Engineer: The target is pyridoxamine 5'-phosphate oxidase from Ferrimicrobium: MLDQTLEALVHGQNFATLTTLTPQGVPQSSVMWIDCDHEHLLINTEVARAKFRNISHNPVVTVLVWDRDNPYRYVEVRGIVHDTITGDLANEHLEQLARKYTGGAFAGTIESSRVILKIKPTRTRAVD

The starting antibody Fv is: VH: QVQLQESGPGLVKPSETLSLTCTVSGFSVKDHDLHWVRQAPGKGLEWLGVIYPDGQTYYNTPFTSRLTISVDTSKNQFSLKLSSVTAADTAVYYCARAVVSAFDHWGQGTLVTVSS VL: EIVLTQSPDFQSVTPKEKVTITCRASQSVNENLHWYQQKPDQSPKLLIKHISKLESGIPSRFSGSGSGTDFTLTINSLEAEDAATYYCQQHSLDTWTFGQGTKLEIK

Computed backbone of the complex, before any changes:
């Protein structure tokens, strides 16, 4: 089960950072839309992105979700990408996220196939 | 359903090039890390190399001068070429898909014998 | 380069026994340690990923544990169908390596 503060932040229109490690161990961070199920954080990205290759080399990630109206309220999640989801489900998930954050259909450019990263939390630290 | 199937000649002469193709279904070759692994008769598993969705390749050190892995997205296939083969290259060759470095699906394997 | 050394190389086992197979890495590995089962004349089958995560469809009698350099595959109540060769595998940086294998046979 996910932390209650984490679920509350994820269900809002709050952004997350995703930090992955390059094969050389160098951290790389990006701002992501965020979702969850009962046990995982879910992040939608593209298969040709550096973060996708990074998790293939090292599945350990850090995700920070913060309250956009109160930046002192946040949750840091250390986790492991155990699995990915591709195909129609990943495309449908992208559209769900677009409606959540923008109110409409996804309007950005898609340059490679969409993929959902399933992140199992191993440590969660909520600052409320 | 995810499936991978190796194909190619079962017999290759010494000094020639071993060429194999992996045909996949249930996923697209452009979306996953794709690997070749081999197993000499009665021996353990030996990783050969990988091709990533972004086109980067990495080869196991002993094979860097002889091995080429490539993808054909239009046929949903990826391939292996191993040049200058010797009897030591006789093995069952597997193609495999990885999800976060774990090989979650494997082909059935194809035996390649290097012999005169 | 990281070498994986499995123990034992071979074990003759009785059904319903608890069986433990070890995998020792020559240097610390990240969470990218996985276990495979290979039955005669078959391709390998993923059992455990990322040290301890059971792959979908694998019986719960299989478990994995460990950290750093020392890792363990456990079969809590062996069944006859578990007679096979077992491999650990790691991925760190640009390398994928397998242990030499552990063969389990039924007495």
């Amino acid at each position: 089960m996910l932390d209650q503060t984490l679920e509350a932040l994820v269900h809002g229109q709050n952004f997350a950072t995703l930090t992955t490690l390059t094969p050389q161990g160098v951290p790389q961070s990006s701002v992501m839309w965020i979702d969850c199920d009962h046990e995982h954080l879910l992040i939608n990205t593209e298969v040709a992105r550096a973060k996708f290759r990074n998790i293939s080399h090292n599945p350990v990630v850090t995700v920070l979700v913060w309250d956009r109206d109160n930046p002192y309220r946040y949750v840091e999640v250390r986790g492991i990408v155990h699995d990915t989801i591709t195909g129609d489900l990943a495309n449908e998930h992208l559209e769900q996220l677009a409606r959540k954050y923008t109110g409409g259909a996804f309007a950005g450019t898609i340059e490679s196939s969409r993929v959902i990263l399933k992140i199992k939390p191993t440590r969660t630290r909520a600052v409320d | 359903q995810v499936q991978l199937q190796e194909s190619g000649p079962g017999l290759v002469k010494p000094s020639e090039t071993l060429s194999l193709t992996c045909t996949v279904s249930g996923f697209s070759v452009k979306d996953h890390d794709l690997h070749w692994v081999r197993q000499a008769p009665g021996k353990g598993l030996e990783w050969l190399g990988v091709i990533y969705p972004d086109g980067q390749t990495y080869y196991n050190t002993p094979f860097t001068s002889r091995l080429t892995i490539s993808v054909d997205t239009s046929k949903n296939q990826f391939s292996l070429k191993l040049s200058s083969v010797t009897a030591a290259d006789t093995a069952v060759y597997y193609c495999a898909r990885a999800v976060v470095s774990a090989f979650d699906h494997w082909g059935q394997g194809t035996l390649v014998t290097v012999s005169s | 380069e990281i070498v994986l050394t499995q123990s034992p190389d071979f074990q003759s086992v009785t059904p319903k026994e608890k069986v433990t197979i070890t995998c020792r890495a020559s240097q610390s590995v990240n969470e990218n340690l996985h276990w495979y089962q290979q039955k005669p004349d078959q391709s390998p089958k993923l059992l455990i990923k990322h040290i301890s995560k059971l792959e979908s469809g694998i019986p719960s009698r299989f478990s994995g544990s460990g950290s750093g350099t020392d890792f363990t595959l456990t079969i809590n109540s062996l069944e006859a169908e578990d007679a096979a060769t077992y491999y650990c595998q790691q991925h760190s940086l640009d390398t994928w390596t397998f242990g030499q294998g552990t063969k389990l046979e039924i007495k």

Analyst: All structures and mutation effects here are computed predictions, not measurements.

Engineer: Numbering each chain sequentially, what does heavy-chain Val99Phe do?

Analyst: Val99, in CDR-H3, grazes target Asp83 and Thr84. The mutation is expected to hurt badly. The antibody has no reliable modelled placement afterward, so crowding by the ring is only a guess. The start remains the working design.

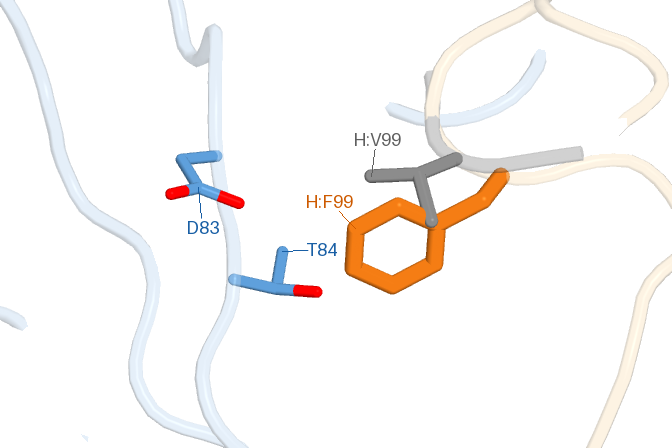
Heavy-chain Val99Phe is shown near target Asp83 and Thr84, with the old side chain gray, the new one orange and target residues blue. Throughout, dashed lines are the polar contacts of just the one model drawn; some don't hold up in repeat predictions, and the text doesn't count them.

Engineer: What about heavy-chain Asp31Tyr/Asp33Tyr?

Analyst: These CDR-H1 aspartates hydrogen-bond to target Ser113 and Ser56, respectively. The pair comes out far behind in the prediction and is dropped. No trustworthy arrangement emerges, perhaps because bulky rings suit these small polar partners poorly.

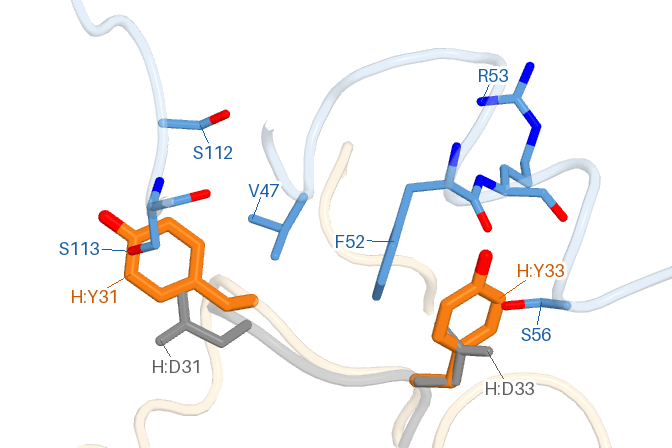
Heavy-chain Asp31Tyr/Asp33Tyr is overlaid on the earlier design's pose, near target Ser56 and Ser113.

Engineer: And heavy-chain Gln56Asp?

Analyst: Gln56, in CDR-H2, only brushes target Arg53. The predicted effect is positive, and the mutation enters the working design. Asp56 forms a salt bridge with that arginine, and charge pairing probably explains the gain. Light-chain CDR-L1 also adds contacts, although heavy-chain Tyr52 loses its hydrogen bond to target His57.

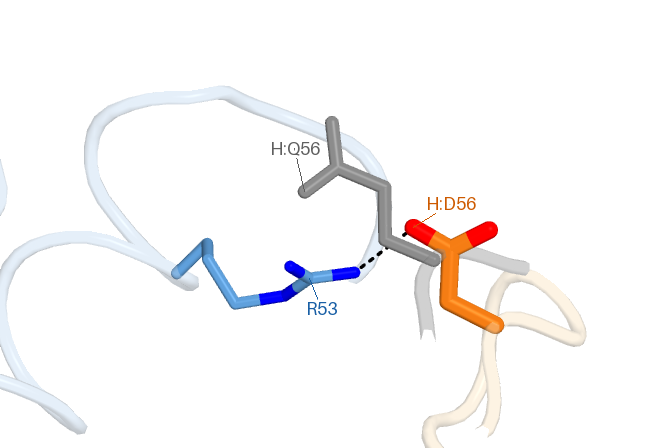
Heavy-chain Gln56Asp is shown beside target Arg53.

Engineer: How does light-chain Lys49Asp fare?

Analyst: This framework lysine forms a salt bridge with target Asp83. Replacing it is predicted to destabilize the complex greatly, so lysine stays. Asp49 hardly reaches target His82, and light-chain His50 loses its hydrogen bond to that histidine. Reversing the charge likely turns attraction into repulsion.

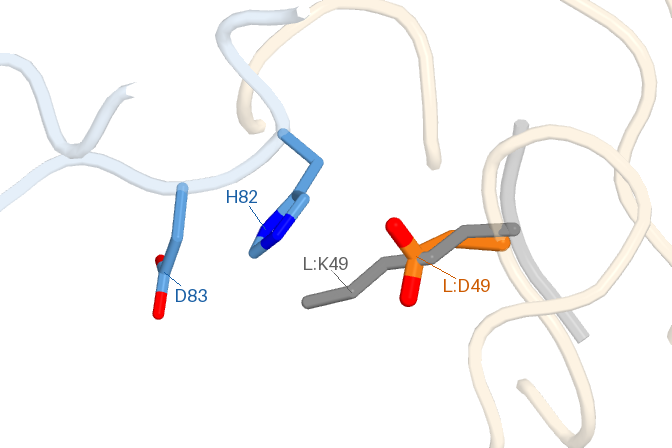
Light-chain Lys49Asp appears with target His82 and Asp83.

Engineer: What happens with light-chain Lys53Phe/Leu93Asp?

Analyst: Lys53, in CDR-L2, rests against target His82, and Leu93, in CDR-L3, against target Pro23. This step is expected to help, and both mutations are carried forward. Phe53 lies against target His82 and Lys120, while the backbone of Asp93 hydrogen-bonds to target His57. Light-chain Lys49 also gains a hydrogen bond to the target His82 backbone. The ring plausibly offers a broader packing surface, but this step alone cannot divide the credit.

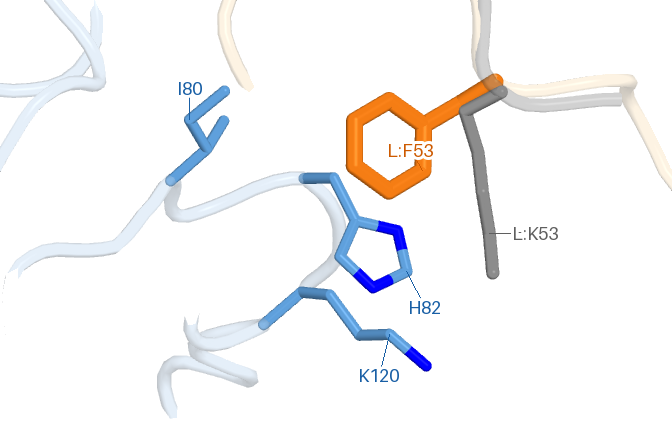
Light-chain Lys53Phe is shown with target Ile80, His82 and Lys120.

Engineer: What about light-chain His50Val/His91Leu?

Analyst: His50, in CDR-L2, contacts target Pro59, Ile80 and His82, and His91, in CDR-L3, contacts target His57. The pair is predicted to stabilize the complex and joins the working design. Val50 keeps the same partners, while Leu91 meets target Ser56 as well as His57. Heavy-chain Ser101 and light-chain Asn30 gain hydrogen bonds to the target backbone, though some packing elsewhere disappears. Nonpolar side chains may fit here more comfortably and let their neighbors settle, but neither mutation is assessed alone.

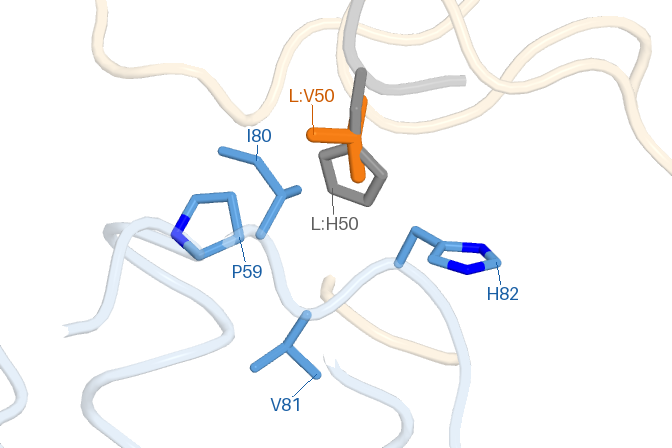
Light-chain His50Val appears among target Pro59, Ile80, Val81 and His82.

Engineer: How does heavy-chain Asp33Asn with light-chain Asp94Ser compare?

Analyst: Heavy-chain Asp33 now only skims target Ser56, while light-chain Asp94, in CDR-L3, hydrogen-bonds to target His57 through backbone and side chain. The step is predicted to be tolerated, with essentially no change, so the working design stands. Asn33 gains a hydrogen bond to target Ser56, whereas Ser94 keeps little contact with target His57. Other hydrogen bonds come and go, and the exchanges may simply cancel.

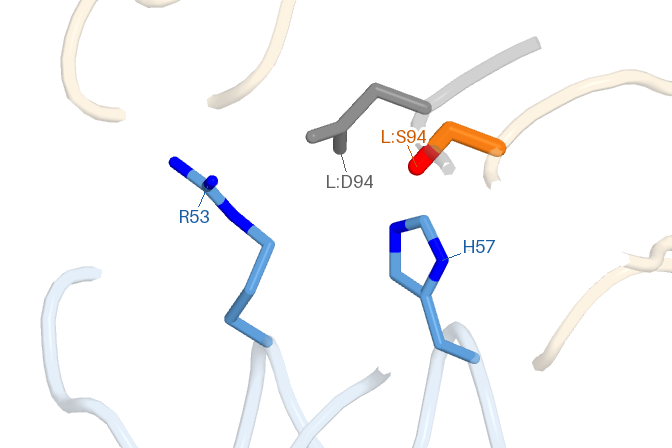
Light-chain Asp94Ser is shown with target Arg53 and His57.

Engineer: And heavy-chain Tyr52Lys/Val100Ser?

Analyst: Tyr52, in CDR-H2, leans on target Arg53, and Val100, in CDR-H3, sits against target Val81, His82 and Asp83. The predicted effect is strongly negative, and neither is kept. Lys52 only grazes target His57, and Ser100 trades its packing for a hydrogen bond to the target Val81 backbone. Lost packing at either position could be responsible, as could a positive charge near the arginine.

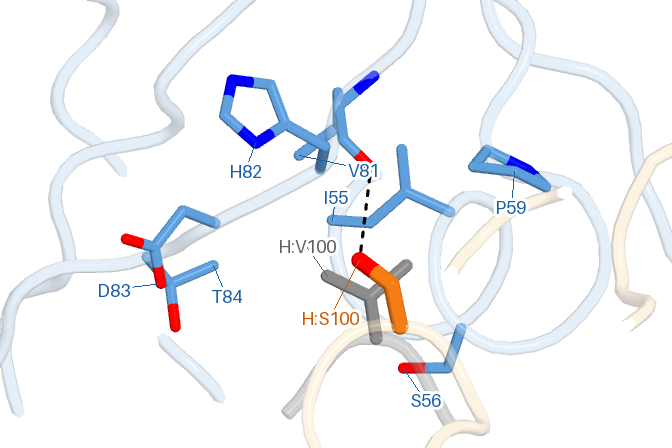
Heavy-chain Val100Ser appears near target Ile55, Val81, His82 and Asp83.

Engineer: What does heavy-chain Lys30Asn with light-chain Phe53Asp do?

Analyst: Heavy-chain Lys30, in CDR-H1, has marginal contact with target Val47 and Ser113, while light-chain Phe53 covers target Ile80, His82 and Lys120. This variant comes out behind in the prediction and is set aside. Asn30 remains peripheral. Asp53 hydrogen-bonds to target His82 and forms a salt bridge with Lys120, but no longer reaches Ile80. Those polar gains may not repay the lost ring, although the heavy-chain mutation could contribute.

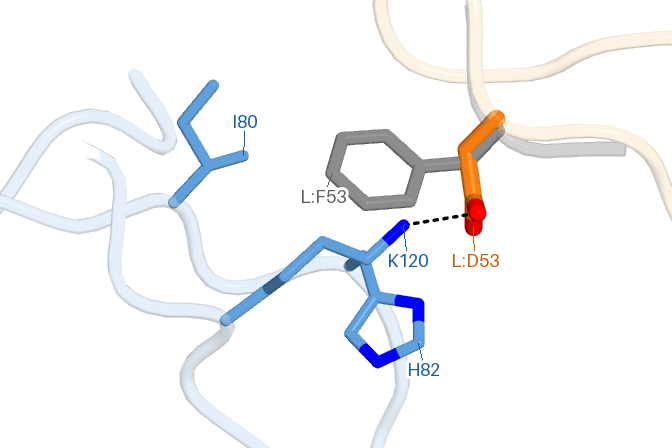
Light-chain Phe53Asp is shown with target Ile80, His82 and Lys120.

Engineer: How about heavy-chain Pro53Leu?

Analyst: Pro53, in CDR-H2, rests on target Val47. The mutation is predicted to be very damaging, so proline stays. Leucine reaches target Phe52 as well as Val47, so its own contacts do not explain the result. Proline may hold the loop in shape: without it, heavy-chain Asp31 and His32 lose contacts with target Thr86, and heavy-chain Ser101 loses its hydrogen bond to target Ser56.

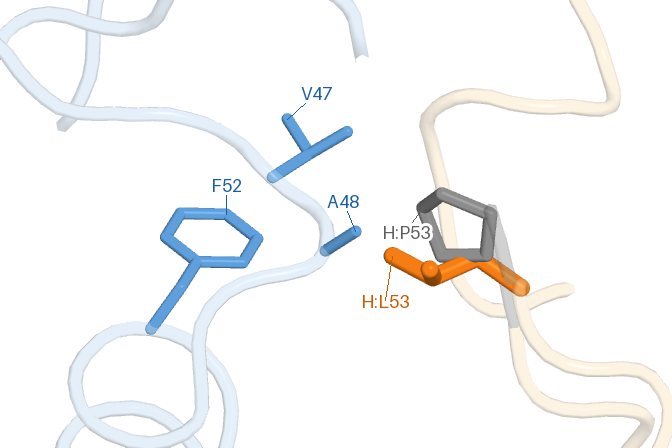
Heavy-chain Pro53Leu appears beside target Val47, Ala48 and Phe52.

Engineer: What if heavy-chain Val99Phe comes with light-chain Glu31Ile?

Analyst: Heavy-chain Val99 now sits against target Asp83, and light-chain Glu31, in CDR-L1, against target Pro59 and Val60. The combination is expected to hurt severely and is not adopted. Phe99 spreads along target Val81 through Thr84, and Ile31 adds target Ile80. However, heavy-chain Val100 loses its packing with target Val81, and CDR-H1 loses contacts with target Thr86. The ring may displace its neighbors, which would fit its poor showing alone.

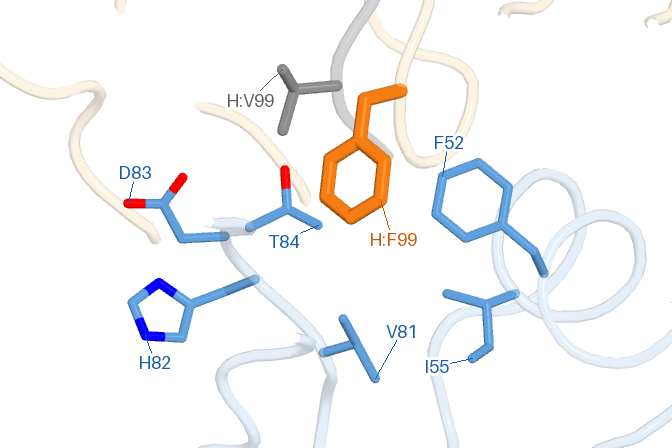
Heavy-chain Val99Phe is shown with target Phe52, Ile55 and Val81 through Thr84.

Engineer: And light-chain Asn30Tyr/Glu31Tyr?

Analyst: In CDR-L1, Asn30 hydrogen-bonds to target Asn58 and the His57 backbone, while Glu31 contacts target Pro59 and Val60. The predicted effect is negative, leaving the working design unchanged. Tyr31 adds target Ile80, but Tyr30 finds no consistent partner. Heavy-chain Ser101 and light-chain Lys49 also lose hydrogen bonds, and these losses probably outweigh the extra packing.

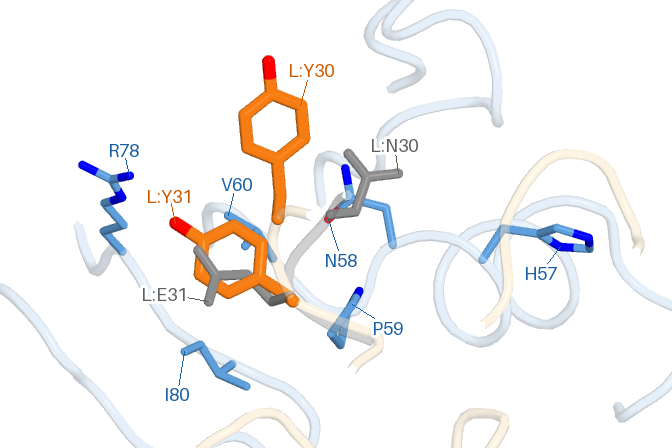
Light-chain Asn30Tyr/Glu31Tyr appears near target His57, Asn58, Pro59, Val60 and Ile80.

Engineer: What does light-chain Phe53Lys do by itself?

Analyst: Phe53 lies across target Ile80, His82 and Lys120. Restoring lysine is predicted to destabilize the complex substantially, so phenylalanine stays. Lys53 retains only target His82. This isolates the position and suggests that the ring's wider packing matters; lysine may also be repelled by target Lys120.

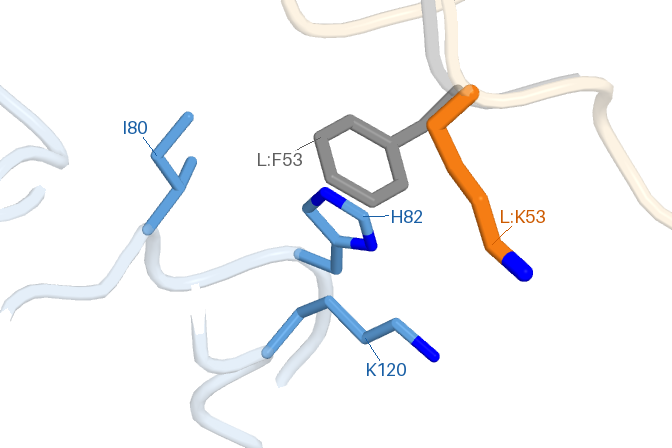
Light-chain Phe53Lys is shown with target Ile80, His82 and Lys120.

Engineer: How does heavy-chain Tyr58Gln/Ser101Glu fare?

Analyst: Tyr58, in CDR-H2, brushes target Arg53, while Ser101, in CDR-H3, nestles against target Ser56 and hydrogen-bonds to its backbone. The pair comes out far behind in the prediction and is dropped. Gln58 scarcely meets target His57, and Glu101 still touches target Ser56 but lacks the hydrogen bond. Light-chain Asn30 and Asp94 also lose hydrogen bonding to target His57. Glutamate may be too long for this spot, though losing the tyrosine could matter too.

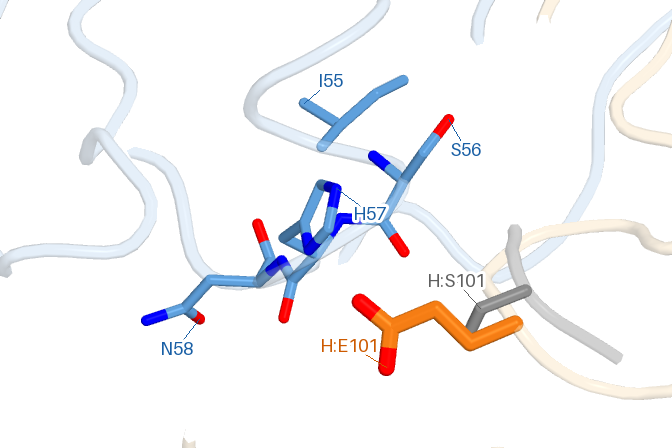
Heavy-chain Ser101Glu appears beside target Ile55, Ser56, His57 and Asn58.

Engineer: Which design ranks highest overall?

Analyst: The one with heavy-chain Gln56Asp and light-chain His50Val/Lys53Phe/His91Leu/Leu93Asp comes out far ahead of the start in the prediction, with a confidently modelled interface: VH: QVQLQESGPGLVKPSETLSLTCTVSGFSVKDHDLHWVRQAPGKGLEWLGVIYPDGDTYYNTPFTSRLTISVDTSKNQFSLKLSSVTAADTAVYYCARAVVSAFDHWGQGTLVTVSS VL: EIVLTQSPDFQSVTPKEKVTITCRASQSVNENLHWYQQKPDQSPKLLIKVISFLESGIPSRFSGSGSGTDFTLTINSLEAEDAATYYCQQLSDDTWTFGQGTKLEIK

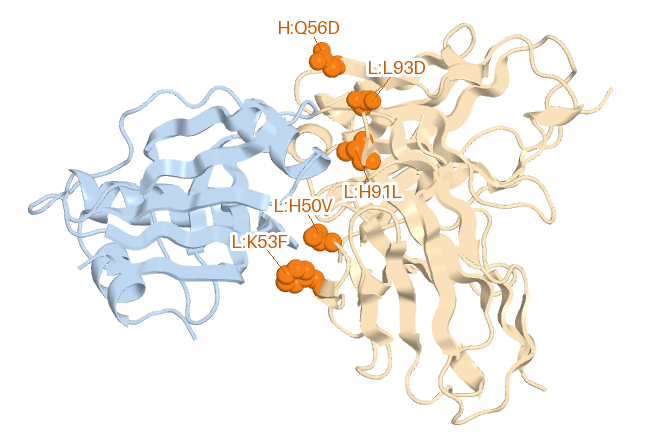
The whole final complex is shown with the target pale blue, the binder pale orange and side chains that differ from the start as orange spheres.

Engineer: What does this target want from a binder?

Analyst: The predictions favor complementary charges: aspartates at heavy-chain 54 and 56 facing target Arg53, and lysine at light-chain 49 near target Asp83. Around target Pro59 and Ile80 through Asp83, they favor nonpolar packing from light-chain Phe53 and, on evidence from paired mutations, light-chain Val50 and heavy-chain Val100. At target Ser56 through Asn58, the preferred design combines light-chain Leu91 with short hydrogen-bonding side chains: heavy-chain Ser101 and light-chain Asn30, Asn32 and Asp94.

They disfavor aspartate at light-chain 49, lysine at light-chain 53, leucine for heavy-chain Pro53 and phenylalanine at heavy-chain 99. Paired mutations also argue against enlarging the small polar residues, and against adding local packing at the cost of the surrounding hydrogen bonds.